The target is the Rap1a/Tai family immunity protein from Azovibrio restrictus.

Target sequence: MDVRHFLLTCLCALPLAVQAYSGPELQEDCLAAEQLLTGQKSTDIFHSVKSSRCLTYLDGFLDGYGIGDRLADKVGVRLNAFCAPRGQEDRIRLVRAVLAYLDRQPPFPKDSEIGAAQVVGAAFSKAFACKE

Starting minibinder sequence: GKKKMTMKEAIKDEDVLDKYAELILEAGDTIDNEALKAGKKAFSKDQLKKVMKAYFKGDLNVDLPDEVKNDPFFDKLKMSFYLASDKKPPFFKQ

Every structure here, and every gain, loss or tie in binding, is computed rather than measured.

## Design 1

Suppose the starting binder receives K76→S and S80→F. Would that be a predicted upgrade for binding?

Result: Yes, an upgrade. In binder helix 5, K76 touches target G60 and F61 and hydrogen-bonds to the G60 backbone. S76 instead meets target F61 and Y65, bonding to the Y65 backbone. F80 keeps the contact with target Y65 and adds G68 and L79, while binder P72 gains target Y57 and G60. The helix may sit more snugly, though neither replacement can be credited alone. This design becomes the current lead.

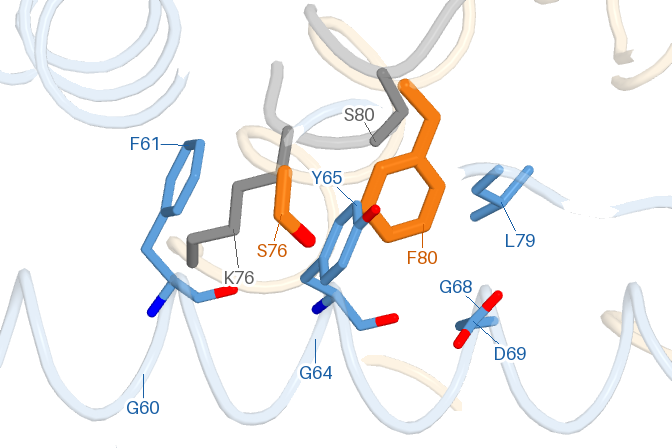
K76→S and S80→F near target G60, F61, Y65, G68 and L79, with old side chains gray, new ones orange and target residues blue. In every panel, a dashed line is a polar contact in that particular model; only those that persist from model to model count as bonds in the text.

## Design 2

How is the P89→L design predicted to fare against the target, compared with the current lead?

Result: It fares about equally. Proline and leucine both rest against target A122 from this binder loop, so the larger side chain finds no new partner. The lead stands.

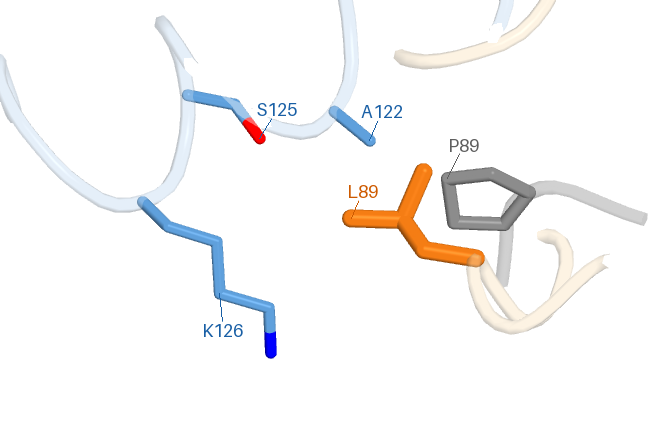
P89→L with target A122, S125 and K126.

## Design 3

Is the S76→A design expected to bind the target worse?

Result: No, about equally. Alanine still touches target F61 and Y65 but lacks the hydrogen bond to the Y65 backbone, and binder P89 leaves target A122. Small size may matter more here than the hydroxyl. The lead keeps S76.

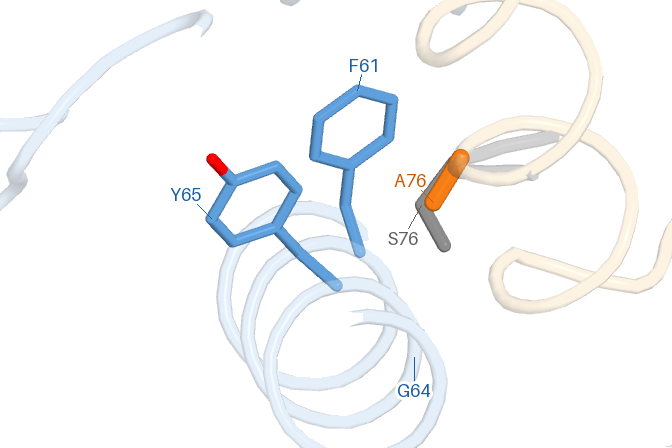
S76→A with target F61, G64 and Y65.

## Design 4

Is the K69→R design a stronger predicted binder than the current lead?

Result: No, equivalent. Binder loop residue K69 only grazes target V18, and arginine keeps the positive charge without settling against the target. The replacement is not kept.

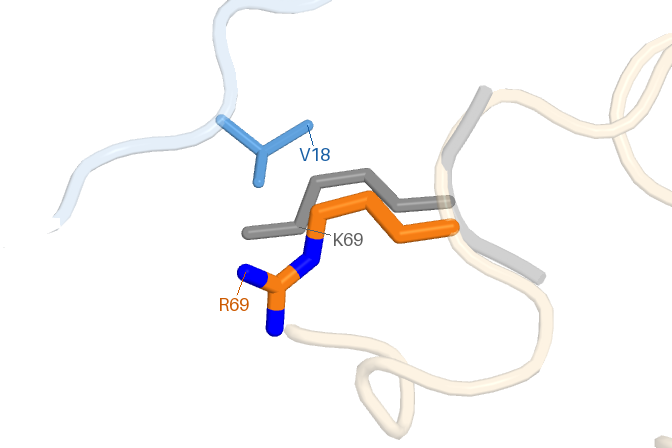
K69→R with target V18.

## Design 5

Suppose L36→E and M79→Y are swapped in. Would that upgrade predicted binding?

Result: No, a large downgrade. In the lead, L36 in binder helix 3 touches target I67, and M79 in helix 5 lies against target F61, A117, Q118 and G121. The new design cannot be placed reliably on the target. A charge beside a hydrophobic residue, or a rigid ring replacing flexible methionine, could be responsible. Both are dropped.

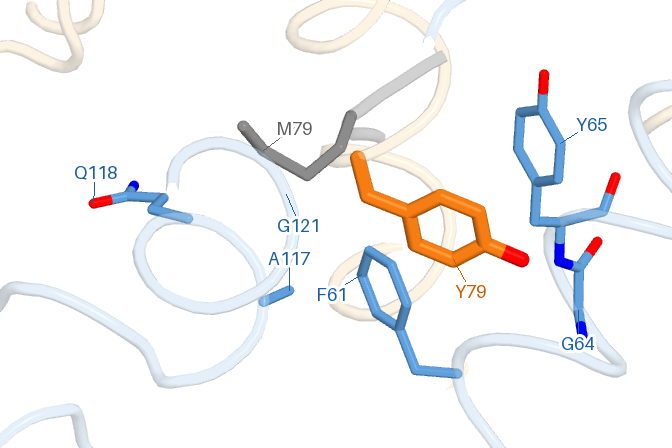
M79→Y with target F61, A117, Q118 and G121.

## Design 6

How does modelled binding fare with A10→R and K78→D, compared with the current lead?

Result: It fares far worse. A10 in binder helix 1 sits against target V77, while K78 in helix 5 has no lasting partner. With the replacements, the binding arrangement is uncertain. Arginine may crowd target V77, or the charge reversal may hurt. Neither is kept.

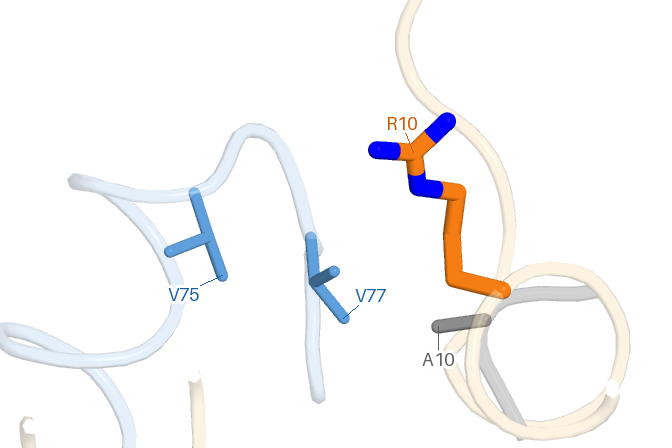
A10→R laid onto the earlier design's pose, with target V75 and V77.

## Design 7

Is the K69→L design predicted to bind worse?

Result: Yes, far worse. No trustworthy placement emerges, which lysine's faint contact with target V18 does not explain. Since arginine is tolerated, this binder loop may need a positive or polar side chain. K69 stays.

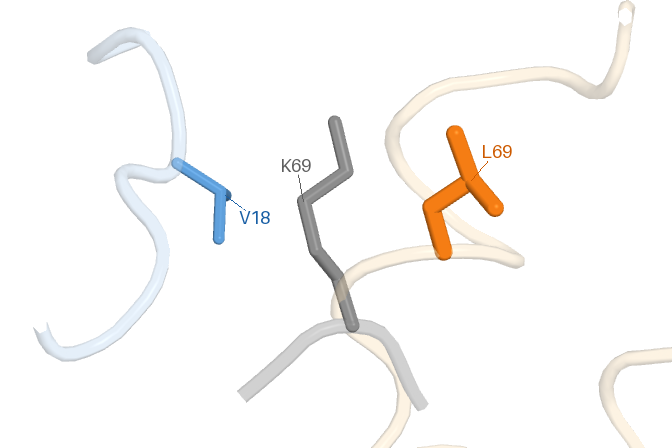
K69→L laid onto the earlier design's pose, with target V18.

## Design 8

Do S76→Y and M79→I make a stronger predicted binder than the current lead?

Result: No, weaker. In binder helix 5, Y76 adds target G64 but loses the bond to the Y65 backbone. I79 keeps target A117 and Q118 but gives up F61 and G121. Binder M7, I31 and L60 also lose contacts, although A27 gains target L71. A bulky ring or a branched side chain may shift the helix. The lead stands.

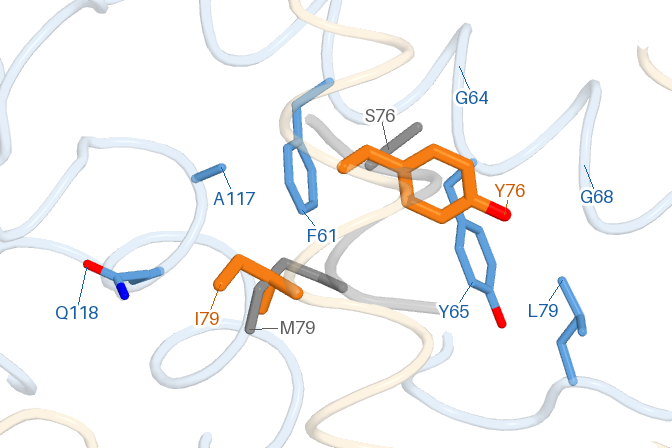
S76→Y and M79→I with target F61, G64, Y65, A117 and Q118.

## Design 9

Suppose the lead takes N70→H and K78→Q. Would that be a predicted upgrade?

Result: No, more of a wash. Binder loop residue N70 hydrogen-bonds to the backbone of target Q19, A20 and Y21. Histidine keeps only the A20 bond but lies along target V18, Q19 and A20, which may compensate. Binder Q78 merely brushes target A117, and binder D75 and F80 lose packing against target Y57 and G68, respectively. Neither replacement is kept.

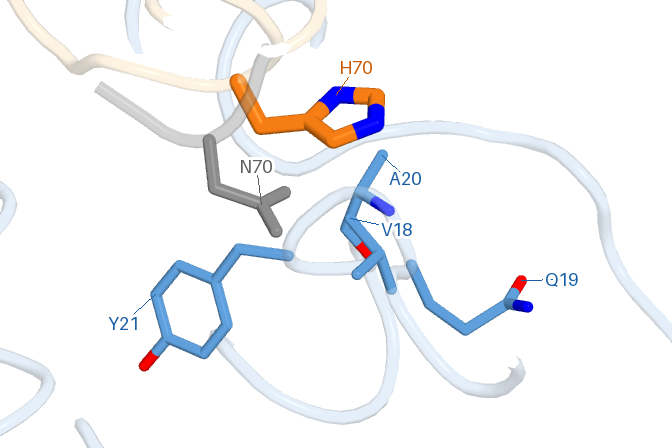
N70→H with target V18, Q19, A20 and Y21.

## Design 10

How is a design with K4→F and S76→Y expected to fare beside the current lead?

Result: It fares far worse. In the binder's opening loop, F4 still touches target G76, V77 and R78 but cannot form lysine's salt bridge with D73. Binder Y76 loses target F61 and Y65 and only skims G60. Binder L36, L60 and P72 shed contacts too. Lost charge pairing and added bulk are both plausible causes, and both replacements are dropped.

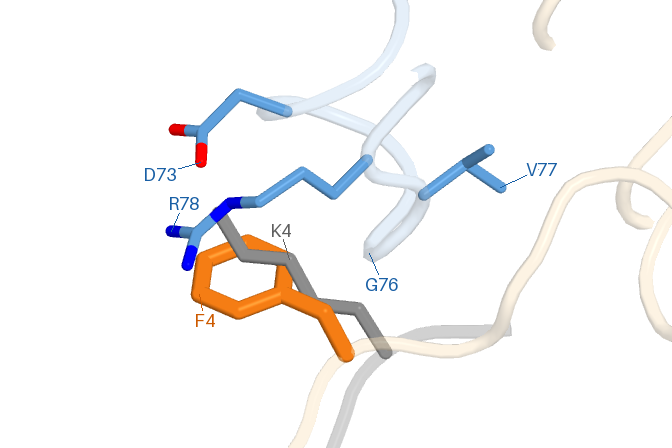
K4→F with target D73, G76, V77 and R78.

## Design 11

Is the F92→L design expected to bind worse?

Result: No, about equally. In the binder's tail, leucine keeps target Y101 and loses Q105, suggesting that the aromatic ring is dispensable. The lead retains F92.

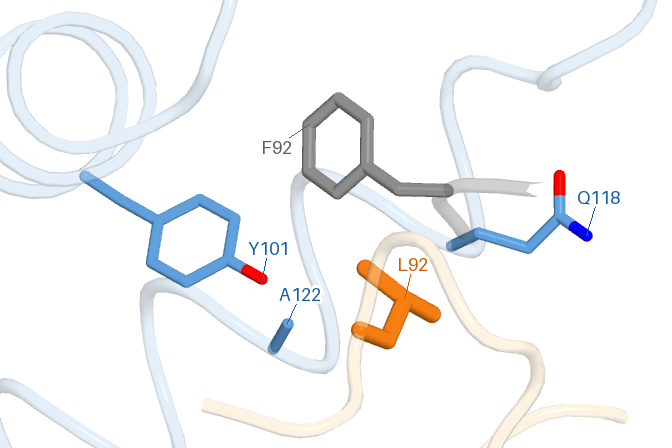
F92→L, with the old binder laid onto the new pose, near target Y101, Q118 and A122.

## Design 12

Is the design with Y20→H and K69→E a stronger modelled binder than the current lead?

Result: No, far weaker. Y20 in binder helix 2 hydrogen-bonds to the target G68 backbone and covers L71, A72 and V75. The shorter histidine keeps only A72 and V75. Binder E69 touches target V18 but reverses the charge at a sensitive position. Elsewhere, binder I24 gains target L71, and binder M79 loses target G121. Either replacement could be at fault, and neither is kept.

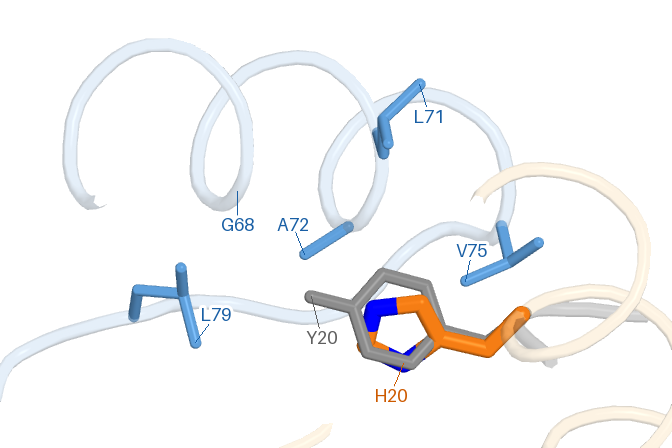
Y20→H with target G68, L71, A72 and V75.

## Design 13

Suppose D71→S is swapped in. Would that upgrade computed binding?

Result: Yes, an upgrade. Neither residue holds a consistent target contact from this binder loop, so contacts do not explain the gain. Removing a negative charge might help the loop's shape or electrostatics. This design becomes the current lead.

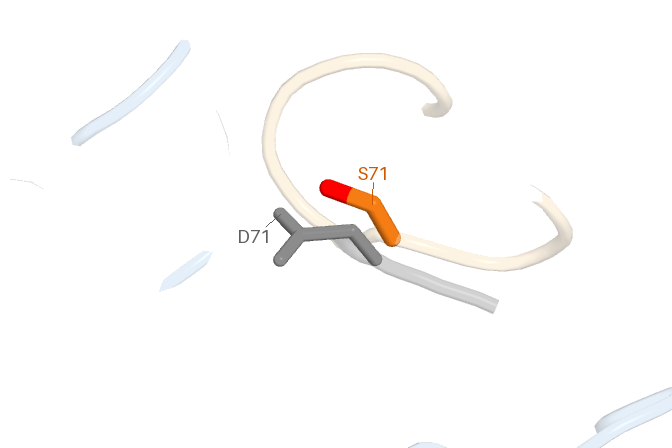
D71→S, with no target residue close enough to be drawn.

## Design 14

How is P89→L predicted to fare when made in this new lead?

Result: It fares about equally. Here binder P89 has no persistent partner, and leucine reaches target A122. Binder L83 gains target S125 while binder I31 loses target I67, possibly an even trade. P89 stays.

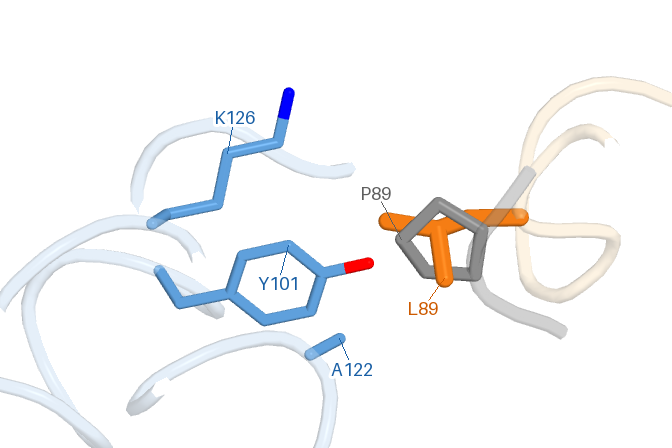
P89→L with target Y101, A122 and K126.

## Design 15

Is the I31→E design predicted to bind worse?

Result: No, about equally. This binder loop position exchanges hydrophobic contact with target I67 for a salt bridge with target R70, and binder L23 gains target L71. Either chemistry seems acceptable here. The lead is unchanged.

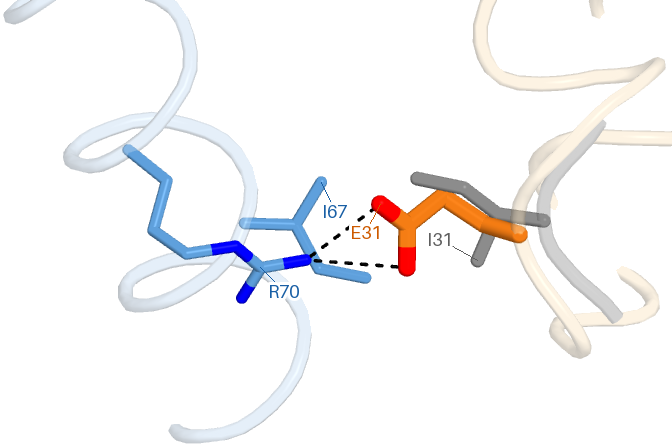
I31→E with target I67 and R70.

## Design 16

Is the F92→V design a stronger predicted binder than the current lead?

Result: No, equivalent. In this lead, binder F92 lies against target L102, Q105, P106, F108 and I114, whereas valine hardly reaches Q105. Binder N70 also loses packing against target A20. As with leucine, the tie suggests that the ring contributes little. F92 stays.

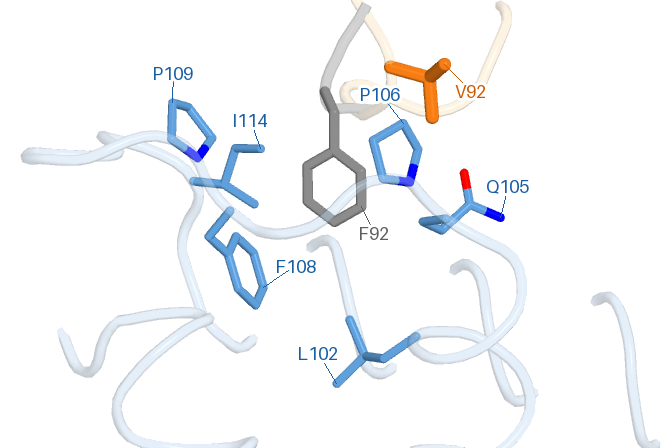
F92→V with target L102, Q105, P106, F108 and I114.

## Design 17

Suppose F80→S restores the starting residue. Would that be a predicted upgrade?

Result: Yes, an upgrade. Serine in binder helix 5 keeps target Y65 and L79 while losing G68, and binder I31 leaves target I67. These losses do not explain the gain, though a smaller residue may fit more easily. The outcome hints that Design 1 owes its gain to K76→S, which is never tested alone. The replacement is kept.

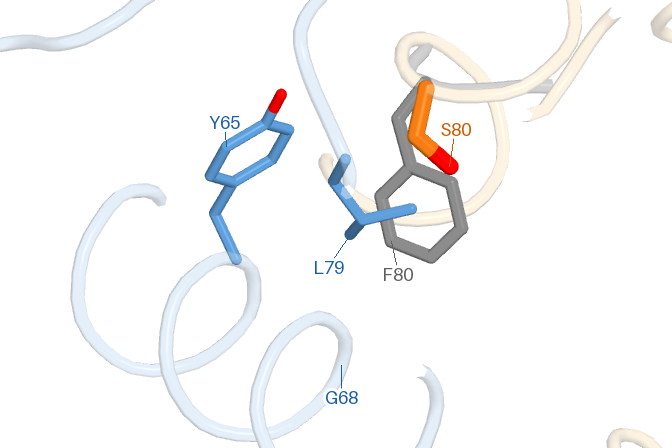
F80→S with target Y65, G68 and L79.

## The final design and its lessons

Design 17 is the best overall. It differs from the start only by D71→S and K76→S, and is predicted to bind far better, with a confidently modelled interface.

Final sequence: GKKKMTMKEAIKDEDVLDKYAELILEAGDTIDNEALKAGKKAFSKDQLKKVMKAYFKGDLNVDLPDEVKNSPFFDSLKMSFYLASDKKPPFFKQ

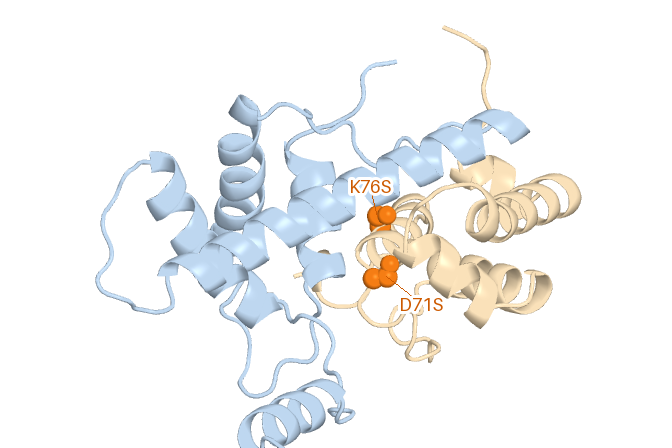
The final complex, with the target pale blue, the binder pale orange and the side chains from D71→S and K76→S as orange spheres.

The predictions favor a binder that lays helix 5 against target Y57, G60, F61, G64 and Y65. They prefer small residues at binder positions 76 (serine or alanine) and 80 (serine), and retain flexible M79 against target F61, A117, Q118 and G121.

Around this core, binder K4 pairs with target D73, and binder M5 makes backbone hydrogen bonds with target G76 and R78. The binder's small A10 meets target V77, its Y20 reaches the target G68 backbone, and its N70 bonds to the backbone of target Q19 and Y21. Despite little direct contact, binder position 69 favors lysine or arginine, and 71 favors serine over aspartate. Binder positions 31, 70, 89 and 92 tolerate the replacements tried.

The predictions argue against leucine at binder position 69 and phenylalanine at 80. With less certainty, because these replacements come in pairs, they also disfavor tyrosine at 76, negative charge at 36, 69 or 78, arginine at 10, and giving up K4, Y20 or M79.